# Side-chain replacements in a nanobody against a bacterial protein tyrosine/serine phosphatase

Target phosphatase: MKTITKTLTLLVFLLSAATLYAEEPRVRPDTWARPIINTDLKNWHRVDDKVYRSAQPNAEEMNAVESFGIEEVLNLRNLFSDDDEAEGTGLVLHRIPSSAGRMTREQVTEALKIINDAKGPILVHCWHGADRTGAVVAAWRMAAHGWSAEAAIDEMVNGGFNFHATYDNLITLLKGLDVEQVRRDAGLPARP

Starting nanobody: QVQLQESGGGLVQPGGSLRLSCIASGRTFDIFVAGWFRQVPGKERTFVSGINWAGGNAYYVNSVKGRFTISRDRAKNTVYLQMNSLKPEDTAVYYCAAQSLRTARIYWGQGTQVTVSS

Predicted starting complex, target first:
């Protein structure tokens, strides 16, 4: 009891000192992707009713993903497929080879078309589930949810997915998207 | 103010069975995912099984597949863990967890002891 109390007092003191030199930590928006109760698959989050995101699943984790009710997987990794990891599952596998420093509008648009065309819940992933995955999810927020580029980038960068600050090109890509053209090219329904 | 209450733990011989229950109560609680974790003294809490609340889809850590079955009763806000073919290595405190759909917060129960010994 006393040891736990002292630890809590020290932690509160350290947090108070941090707030003296920085803006108050913001509350994570409820609209941002929500973590899935899981200790193995890194960055596994629900984006919306259809779209999920994560780091690279291993074979056991692919089985868990399928068992959860996810039906399709979009792999954004440049050099590696999911064939081995998804062996024995009924998951529908899609792949768009990409690298985080060179991701293109065309790759993003193709990813959104795959997501839109998916018949059931779909998992989007790369290596860490942060940069390429984050860019595709941000574009999906803009195209399908009507989010501003600023709001979508905020989720990508600040949502706790460990986005790497070196990929300013992804921020530039998202700010430069012609959302209406992307919606048309991806086959999203006309807005009412 | 969500509260989780586990029950059903106890002492059992290897090869035996136990059924854990966890009742979620509180104002306006809308469960997204519920699950079970376990903790051996001196070690971190580890994942055992989860269930997607709306669809009832269950997922498991490999060490319990085929032996444990998670289920839920949506009307009673209750999650269950049927544990069959129990082994000494299943000995742990079992914690129920439930994640709110609206807030994404994860709520934890107090834990129930499961002891498997010959």
């Amino acid at each position: 009891m006393k040891t736990i109390t002292k630890t809590l007092t020290l932690l509160v003191f350290l947090l108070s000192a941090a707030t003296l030199y920085a803006e108050e930590p913001r509350v994570r928006p409820d609209t941002w992707a929500r973590p899935i109760i899981n200790t193995d698959l890194k960055n596994w989050h629900r984006v919306d009713d259809k779209v999920y995101r994560s780091a690279q699943p291993n074979a056991e984790e692919m089985n868990a993903v399928e068992s959860f009710g996810i039906e399709e997987v979009l792999n954004l990794r440049n050099l590696f497929s999911d064939d081995d990891e998804a062996e024995g599952t009924g998951l529908v596998l899609h792949r768009i080879p990409s690298s985080a420093g060179r991701m293109t509008r065309e790759q993003v648009t193709e990813a959104l078309k795959i997501i839109n065309d998916a018949k059931g819940p779909i998992l989007v992933h790369c290596w860490h589930g942060a940069d390429r995955t984050g860019a595709v999810v941000a574009a999906w927020r803009m195209a399908a949810h009507g989010w501003s580029a600023e709001a979508a980038i905020d989720e990508m960068v600040n949502g706790g997915f460990n986005f790497h600050a070196t990929y300013d090109n992804l921020i530039t890509l998202l700010k430069g998207l012609d959302v209406e053209q992307v919606r048309r090219d991806a086959g999203l329904p006309a807005r009412p | 103010q969500v509260q989780l209450q586990e029950s059903g733990g106890g002492l059992v011989q290897p090869g035996g069975s136990l059924r854990l229950s966890c009742i979620a109560s509180g104002r306006t609680f809308d469960i997204f995912v519920a699950g079970w974790f376990r903790q051996v003294p001196g070690k971190e809490r580890t994942f055992v099984s989860g269930i997607n609340w709306a669809g009832g889809n269950a997922y498991y850590v490999n060490s319990v597949k085929g032996r444990f079955t998670i289920s839920r009763d949506r009307a009673k806000n209750t999650v269950y863990l049927q544990m069959n073919s129990l082994k000494p290595e299943d000995t742990a405190v079992y914690y129920c967890a439930a994640q709110s759909l609206r807030t994404a917060r994860i709520y934890w129960g107090q834990g129930t002891q499961v002891t498997v010994s010959s």

The site comprised a target loop, R34 to T39, nearby R46, and a helix carrying E60, A64 and F68. The nanobody surrounded target I37 and F68 with largely hydrophobic side chains, while its CDR3 loop hydrogen-bonded to target R34 and P35.

All structures and binding effects here were computed, not measured. Residues are numbered sequentially, without an antibody scheme. Each variant was made from the best nanobody so far, called the parent sequence.

## CDR contacts around target R34, I37 and F68

The first variant combined F to S at position 32 with Y to L at position 59. F32 had packed against target I36, R46 and F68; Y59 had touched target A64 and F68 and hydrogen-bonded to the I37 backbone. Predicted affinity decreased sharply, and no reliable pose emerged. Removing both rings probably stripped away packing around target F68.

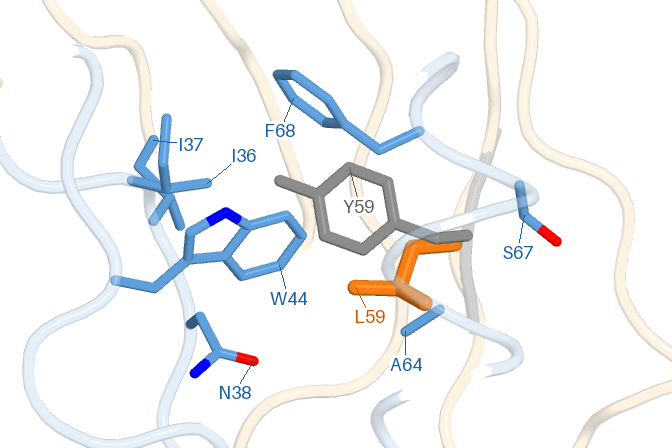
Y to L at position 59, overlaid on the parent pose near target I37, A64 and F68, with the old side chain gray, the new one orange and target residues blue. Throughout, dashed lines are the polar contacts of just the one model drawn; the discussion ignores those that don't recur across predictions.

Next came F to Y at position 32, L to R at 101 and R to Y at 102, altering the ring against target I36 and both residues whose backbones bonded to target R34. The variant was predicted to bind worse. Its placement was uncertain, but R101 may have been repelled by target R34 and R46.

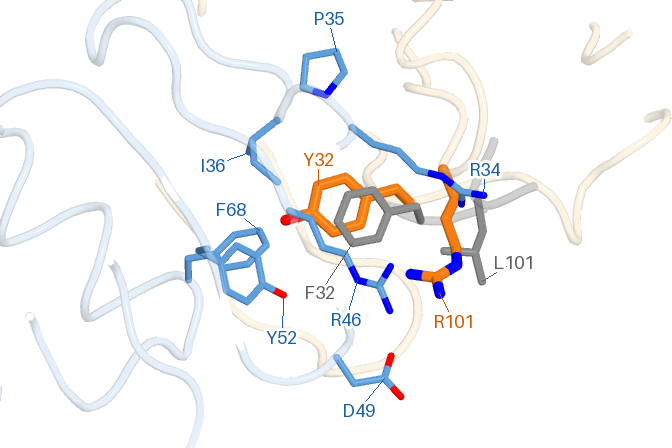
F to Y at position 32 and L to R at 101, overlaid on the parent pose near target R34, I36 and R46.

N to D at position 57, R to D at 102 and T to N at 103 replaced residues touching target F68, R34 and, marginally, D30, respectively. Predicted binding was far worse, with no dependable pose. Carboxylates beside hydrophobic target F68 or near acidic D30 could have been responsible.

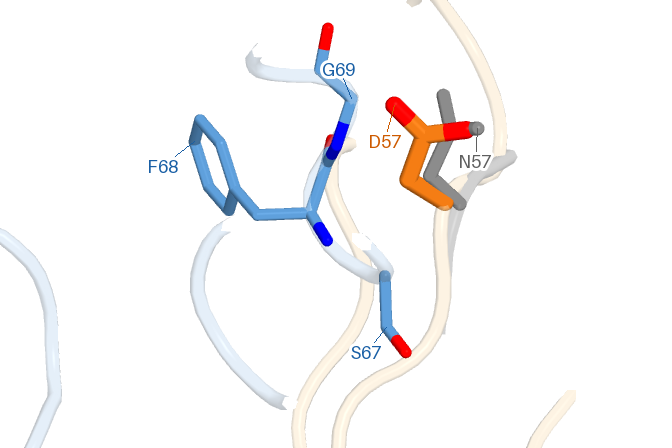
N to D at position 57, overlaid on the parent pose near target S67, F68 and G69.

Another variant carried A to V at positions 58 and 98 and T to V at 103, where the old residues had grazed target S67, I37 and D30, respectively. A large decrease in predicted affinity followed. The complex could not be modelled confidently, and such faint contacts did not explain the loss.

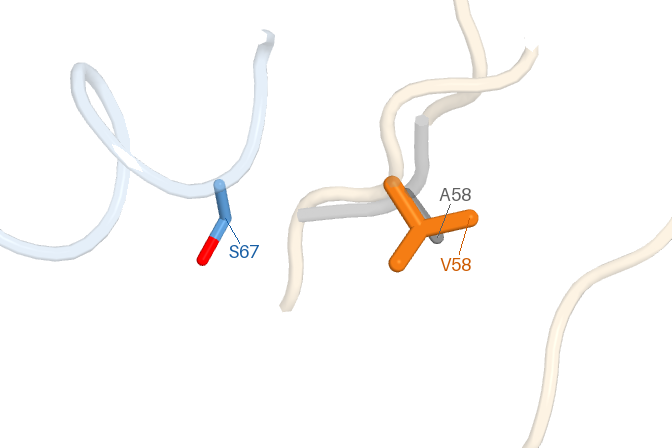
A to V at position 58, overlaid on the parent pose near target S67.

V to L at position 33 lengthened a side chain lying against target I37 and F68. This replacement alone made predicted binding far worse and left the pose unresolved. Since both side chains are hydrophobic, the space probably suited valine's size and shape.

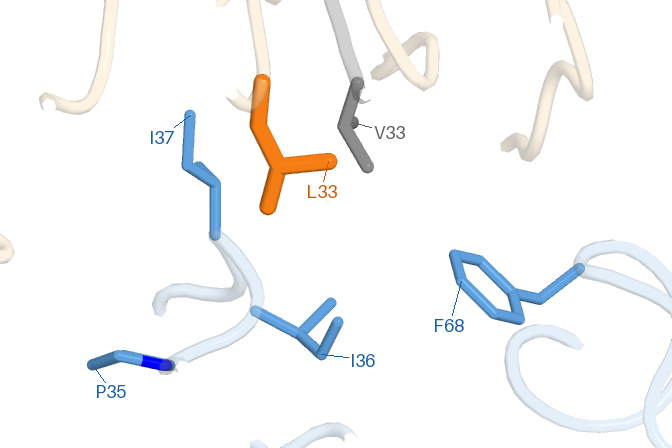
V to L at position 33, near target I37 and F68.

A to K at position 58 and L to I at 101 changed a residue brushing target S67 and one whose backbone bonded to target R34. Predicted affinity decreased greatly, without a trustworthy pose. Either the added charge or branching close to the CDR3 backbone may have interfered.

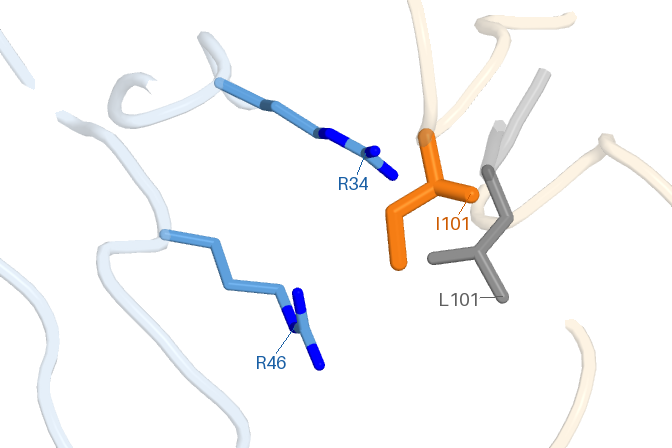
L to I at position 101, overlaid on the parent pose near target R34 and R46.

N to G at position 57 and A to G at 104 removed side chains resting on target F68 and R34, respectively. This variant was predicted to bind better and became the parent sequence. Both glycines made only light contact, but binder T103 gained a backbone hydrogen bond to target R34, suggesting that added flexibility let CDR3 settle.

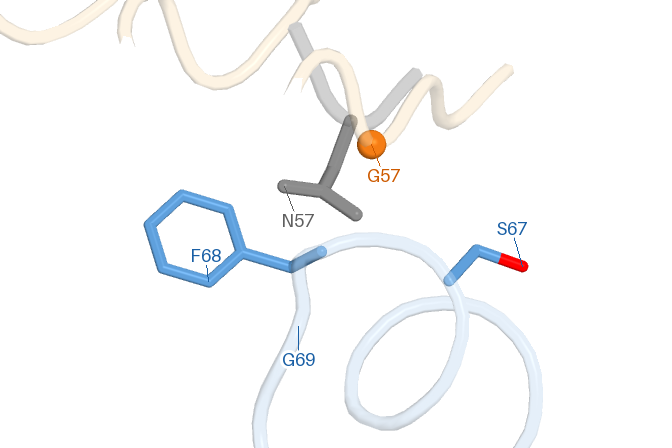
N to G at position 57, near target S67, F68 and G69.

## The target's P35 to N38 backbone and adjoining helix

F to Y at position 32, Y to W at 59 and G to H at 104 altered both rings against target F68 and the glycine skimming target R34. Predicted affinity decreased. Y32 lacked the F68 contact, and W59 bonded to the backbone of target N38 instead of I37. H104 lay against target R34, but binder R102 and T103 lost their bonds to it, perhaps because the extra bulk shifted the loops.

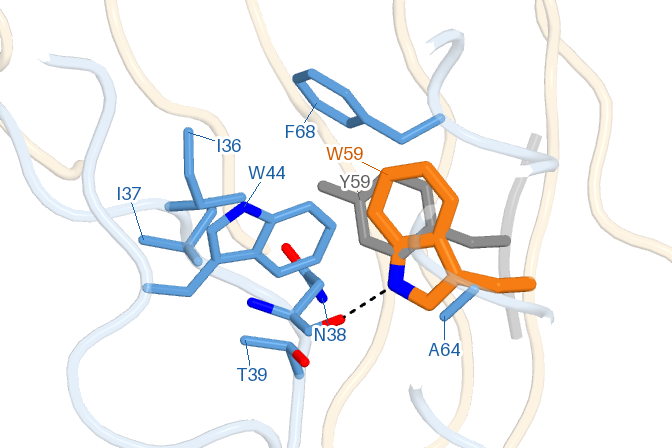
Y to W at position 59, near target I37, N38, A64 and F68.

Q to M at position 99 replaced a residue that touched target I37 and hydrogen-bonded to the P35 backbone. The variant was predicted to bind far worse and could not be placed reliably. Methionine cannot donate that bond, which likely accounted for the loss.

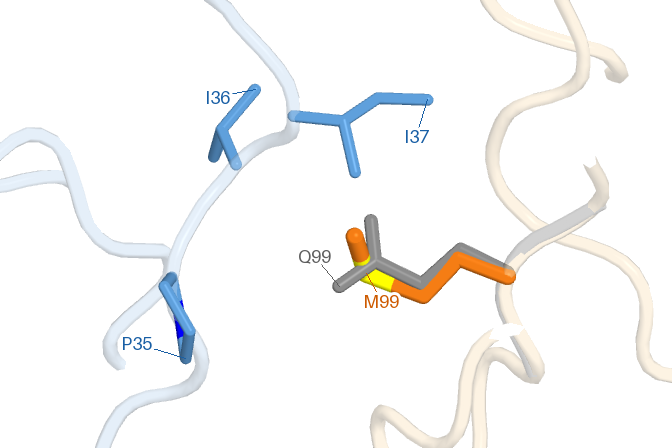
Q to M at position 99, overlaid on the parent pose near target P35, I36 and I37.

F to L at position 32 accompanied Y to F at 59; both old rings had touched target F68, and Y59 had bonded to target I37. Predicted affinity decreased steeply. L32 kept target I36 and R46 but lost F68, while F59 retained its packing without the hydrogen bond. Either loss could have mattered.

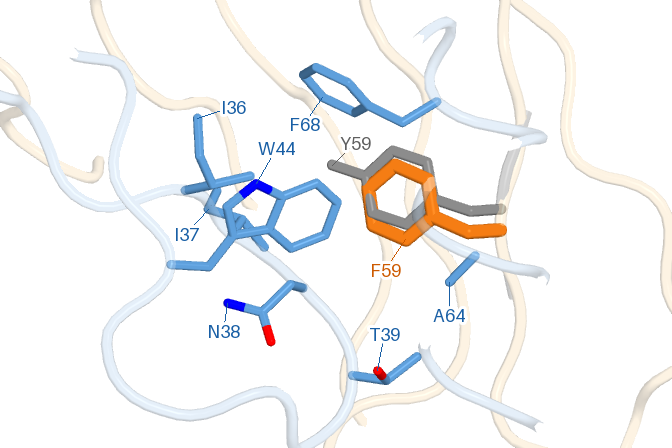
Y to F at position 59, near target I37, N38, A64 and F68.

G to I at position 55 added a side chain where CDR2 had made no steady target contact. Predicted affinity increased, and the replacement was carried forward. I55 lightly touched target F68 and G69, and binder K65 gained a salt bridge to target E60. Extra hydrophobic cover or a small repositioning along the helix may have helped.

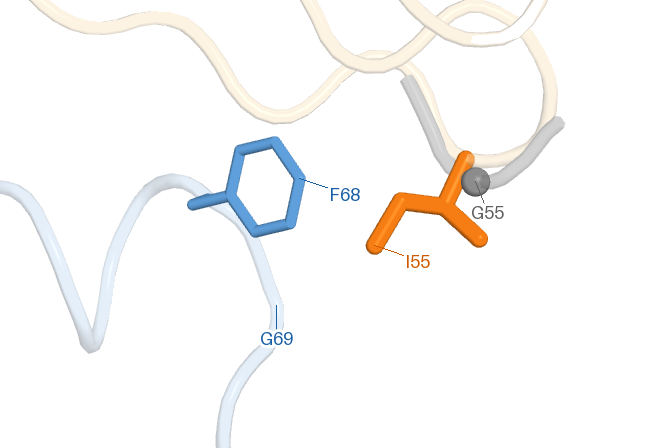
G to I at position 55, near target F68 and G69.

## CDR3 and its surroundings at target D30, R34 and R46

Q to N at position 99, R to S at 102 and R to P at 105 were made together. Q99 had bonded to target P35 and the R102 backbone to target R34, whereas R105 had no lasting contact. The variant was predicted to bind far better and became the parent sequence.

N99 kept the bond to target P35 and added one to R34; S102 only grazed the target, and P105 made no steady contact. Binder S100 and N62 gained backbone bonds to target R34 and E60, respectively, and binder V33 reached target I36, although the K65 salt bridge disappeared. A shorter amide, less positive charge near target R34 and a stiffer loop were all plausible contributors.

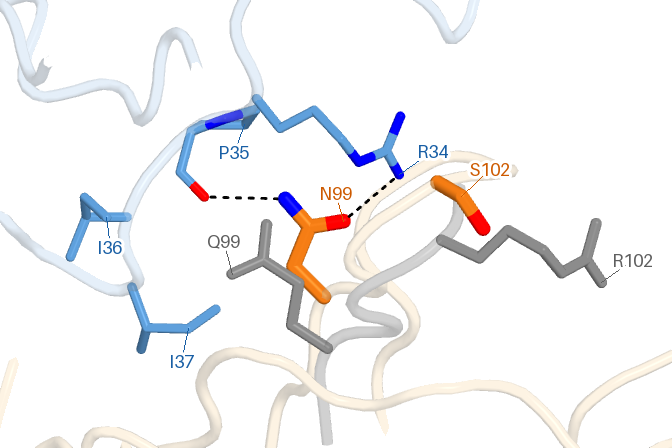
Q to N at position 99 and R to S at 102, near target R34 and P35.

The next replacements were G to L at position 57, S to A at 100 and T to H at 103. G57 had brushed target S67 and F68, the other two had backbone bonds to target R34, and T103 also bonded to target D30. Predicted binding was much worse, with no credible pose. Leucine may have crowded the helix, or histidine disrupted the D30 bond.

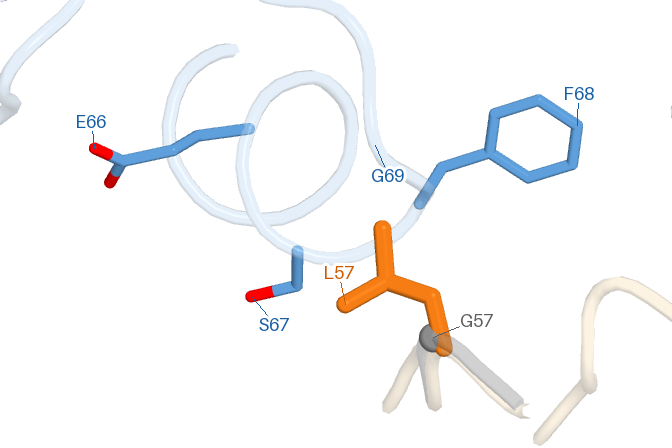
G to L at position 57, overlaid on the parent pose near target S67 and F68.

Y to H at position 59, T to S at 103 and G to L at 104 changed the ring bonded to target I37 and two residues now bonded to target D30 and R34. Predicted affinity decreased greatly. H59 preserved tyrosine's contacts, and L104 packed against target V27, R28 and D30. However, the hydrogen bonds to D30 vanished, as did packing of binder F32 and V33 on target I36, probably outweighing the gains.

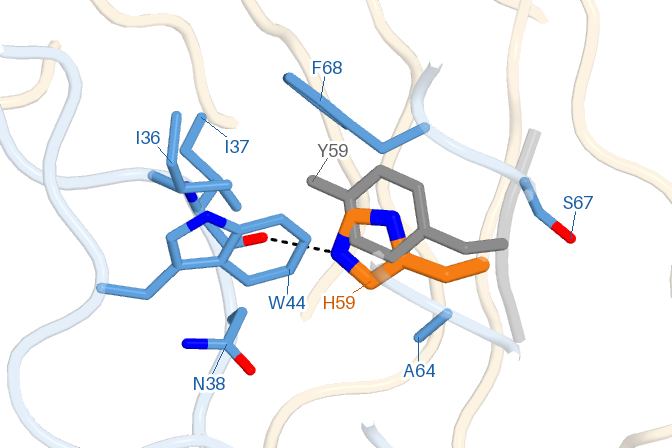
Y to H at position 59, near target I37, W44, A64 and F68.

G to W at position 35, L to Q at 101 and T to R at 103 replaced residues that respectively grazed target I37, leaned on R46, and bonded to D30 and R34. The variant was predicted to bind far worse, and its pose was uncertain. Tryptophan may not have fitted beside target I37, although its effect was not isolated.

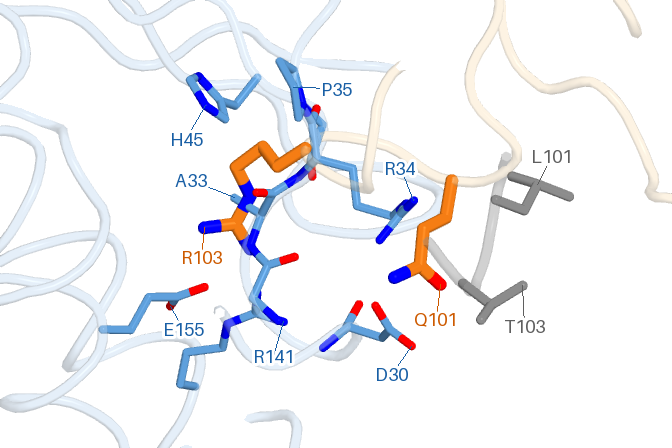
T to R at position 103 and L to Q at 101, overlaid on the parent pose near target D30, R34 and R46.

G to T at position 35 and L to F at 101 enlarged the same neighbors of target I37 and R46. A large decrease in predicted affinity resulted. T35 packed against target I37, and F101 kept target R46 while adding a backbone bond to R34. Binder F47 and I106 lost contact with target I37 and P35, respectively, suggesting that added bulk displaced existing packing.

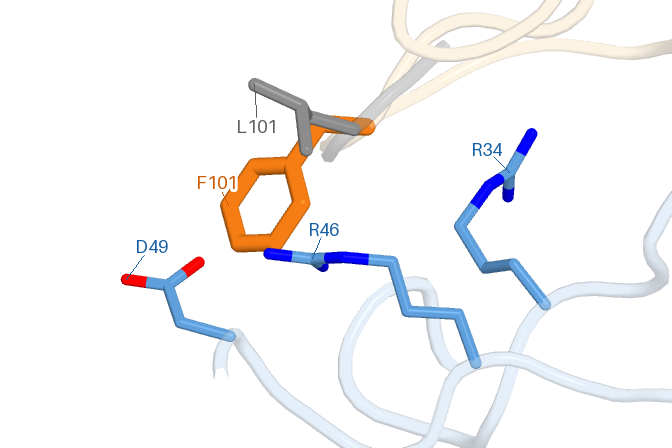
L to F at position 101, near target R34, R46 and D49.

## The complete interface

The best design carried I55, G57, N99, S102, G104 and P105, and was predicted to bind far better than the starting nanobody.

Final sequence: QVQLQESGGGLVQPGGSLRLSCIASGRTFDIFVAGWFRQVPGKERTFVSGINWAIGGAYYVNSVKGRFTISRDRAKNTVYLQMNSLKPEDTAVYYCAANSLSTGPIYWGQGTQVTVSS

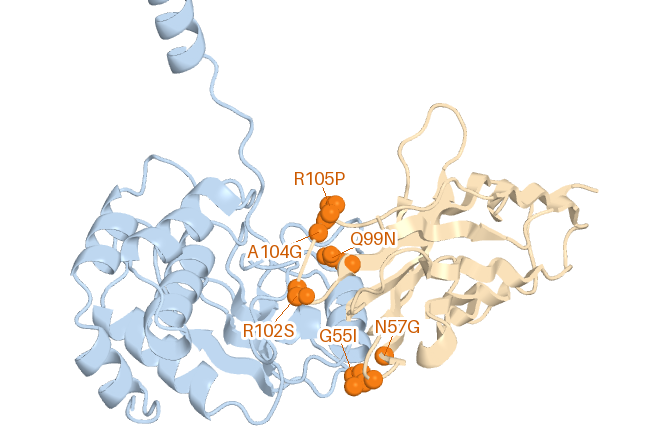
The final complex, with the target pale blue, the binder pale orange and side chains differing from the start as orange spheres.

The predictions favored a closely fitted hydrophobic surface around target I36, I37 and F68, supplied by binder F32, V33, F37, F47, Y59 and I106, with I55 at its edge. Binder Y59, N52 and N62 added hydrogen bonds to target I37, F68 and E60. In CDR3, they favored an amide at position 99 for the target P35 backbone, leucine at 101 against target R46, threonine at 103 for target D30, and a backbone able to bond to target R34 at positions 100, 103 and 104.

The clearest replacements to avoid were leucine at position 33 and methionine at 99, each tested alone. Combined replacements also argued, less directly, against changing binder F32 or Y59 and against adding bulk at positions 35, 57, 58 and 104. New packing did not improve predicted affinity when it came at the cost of established contacts.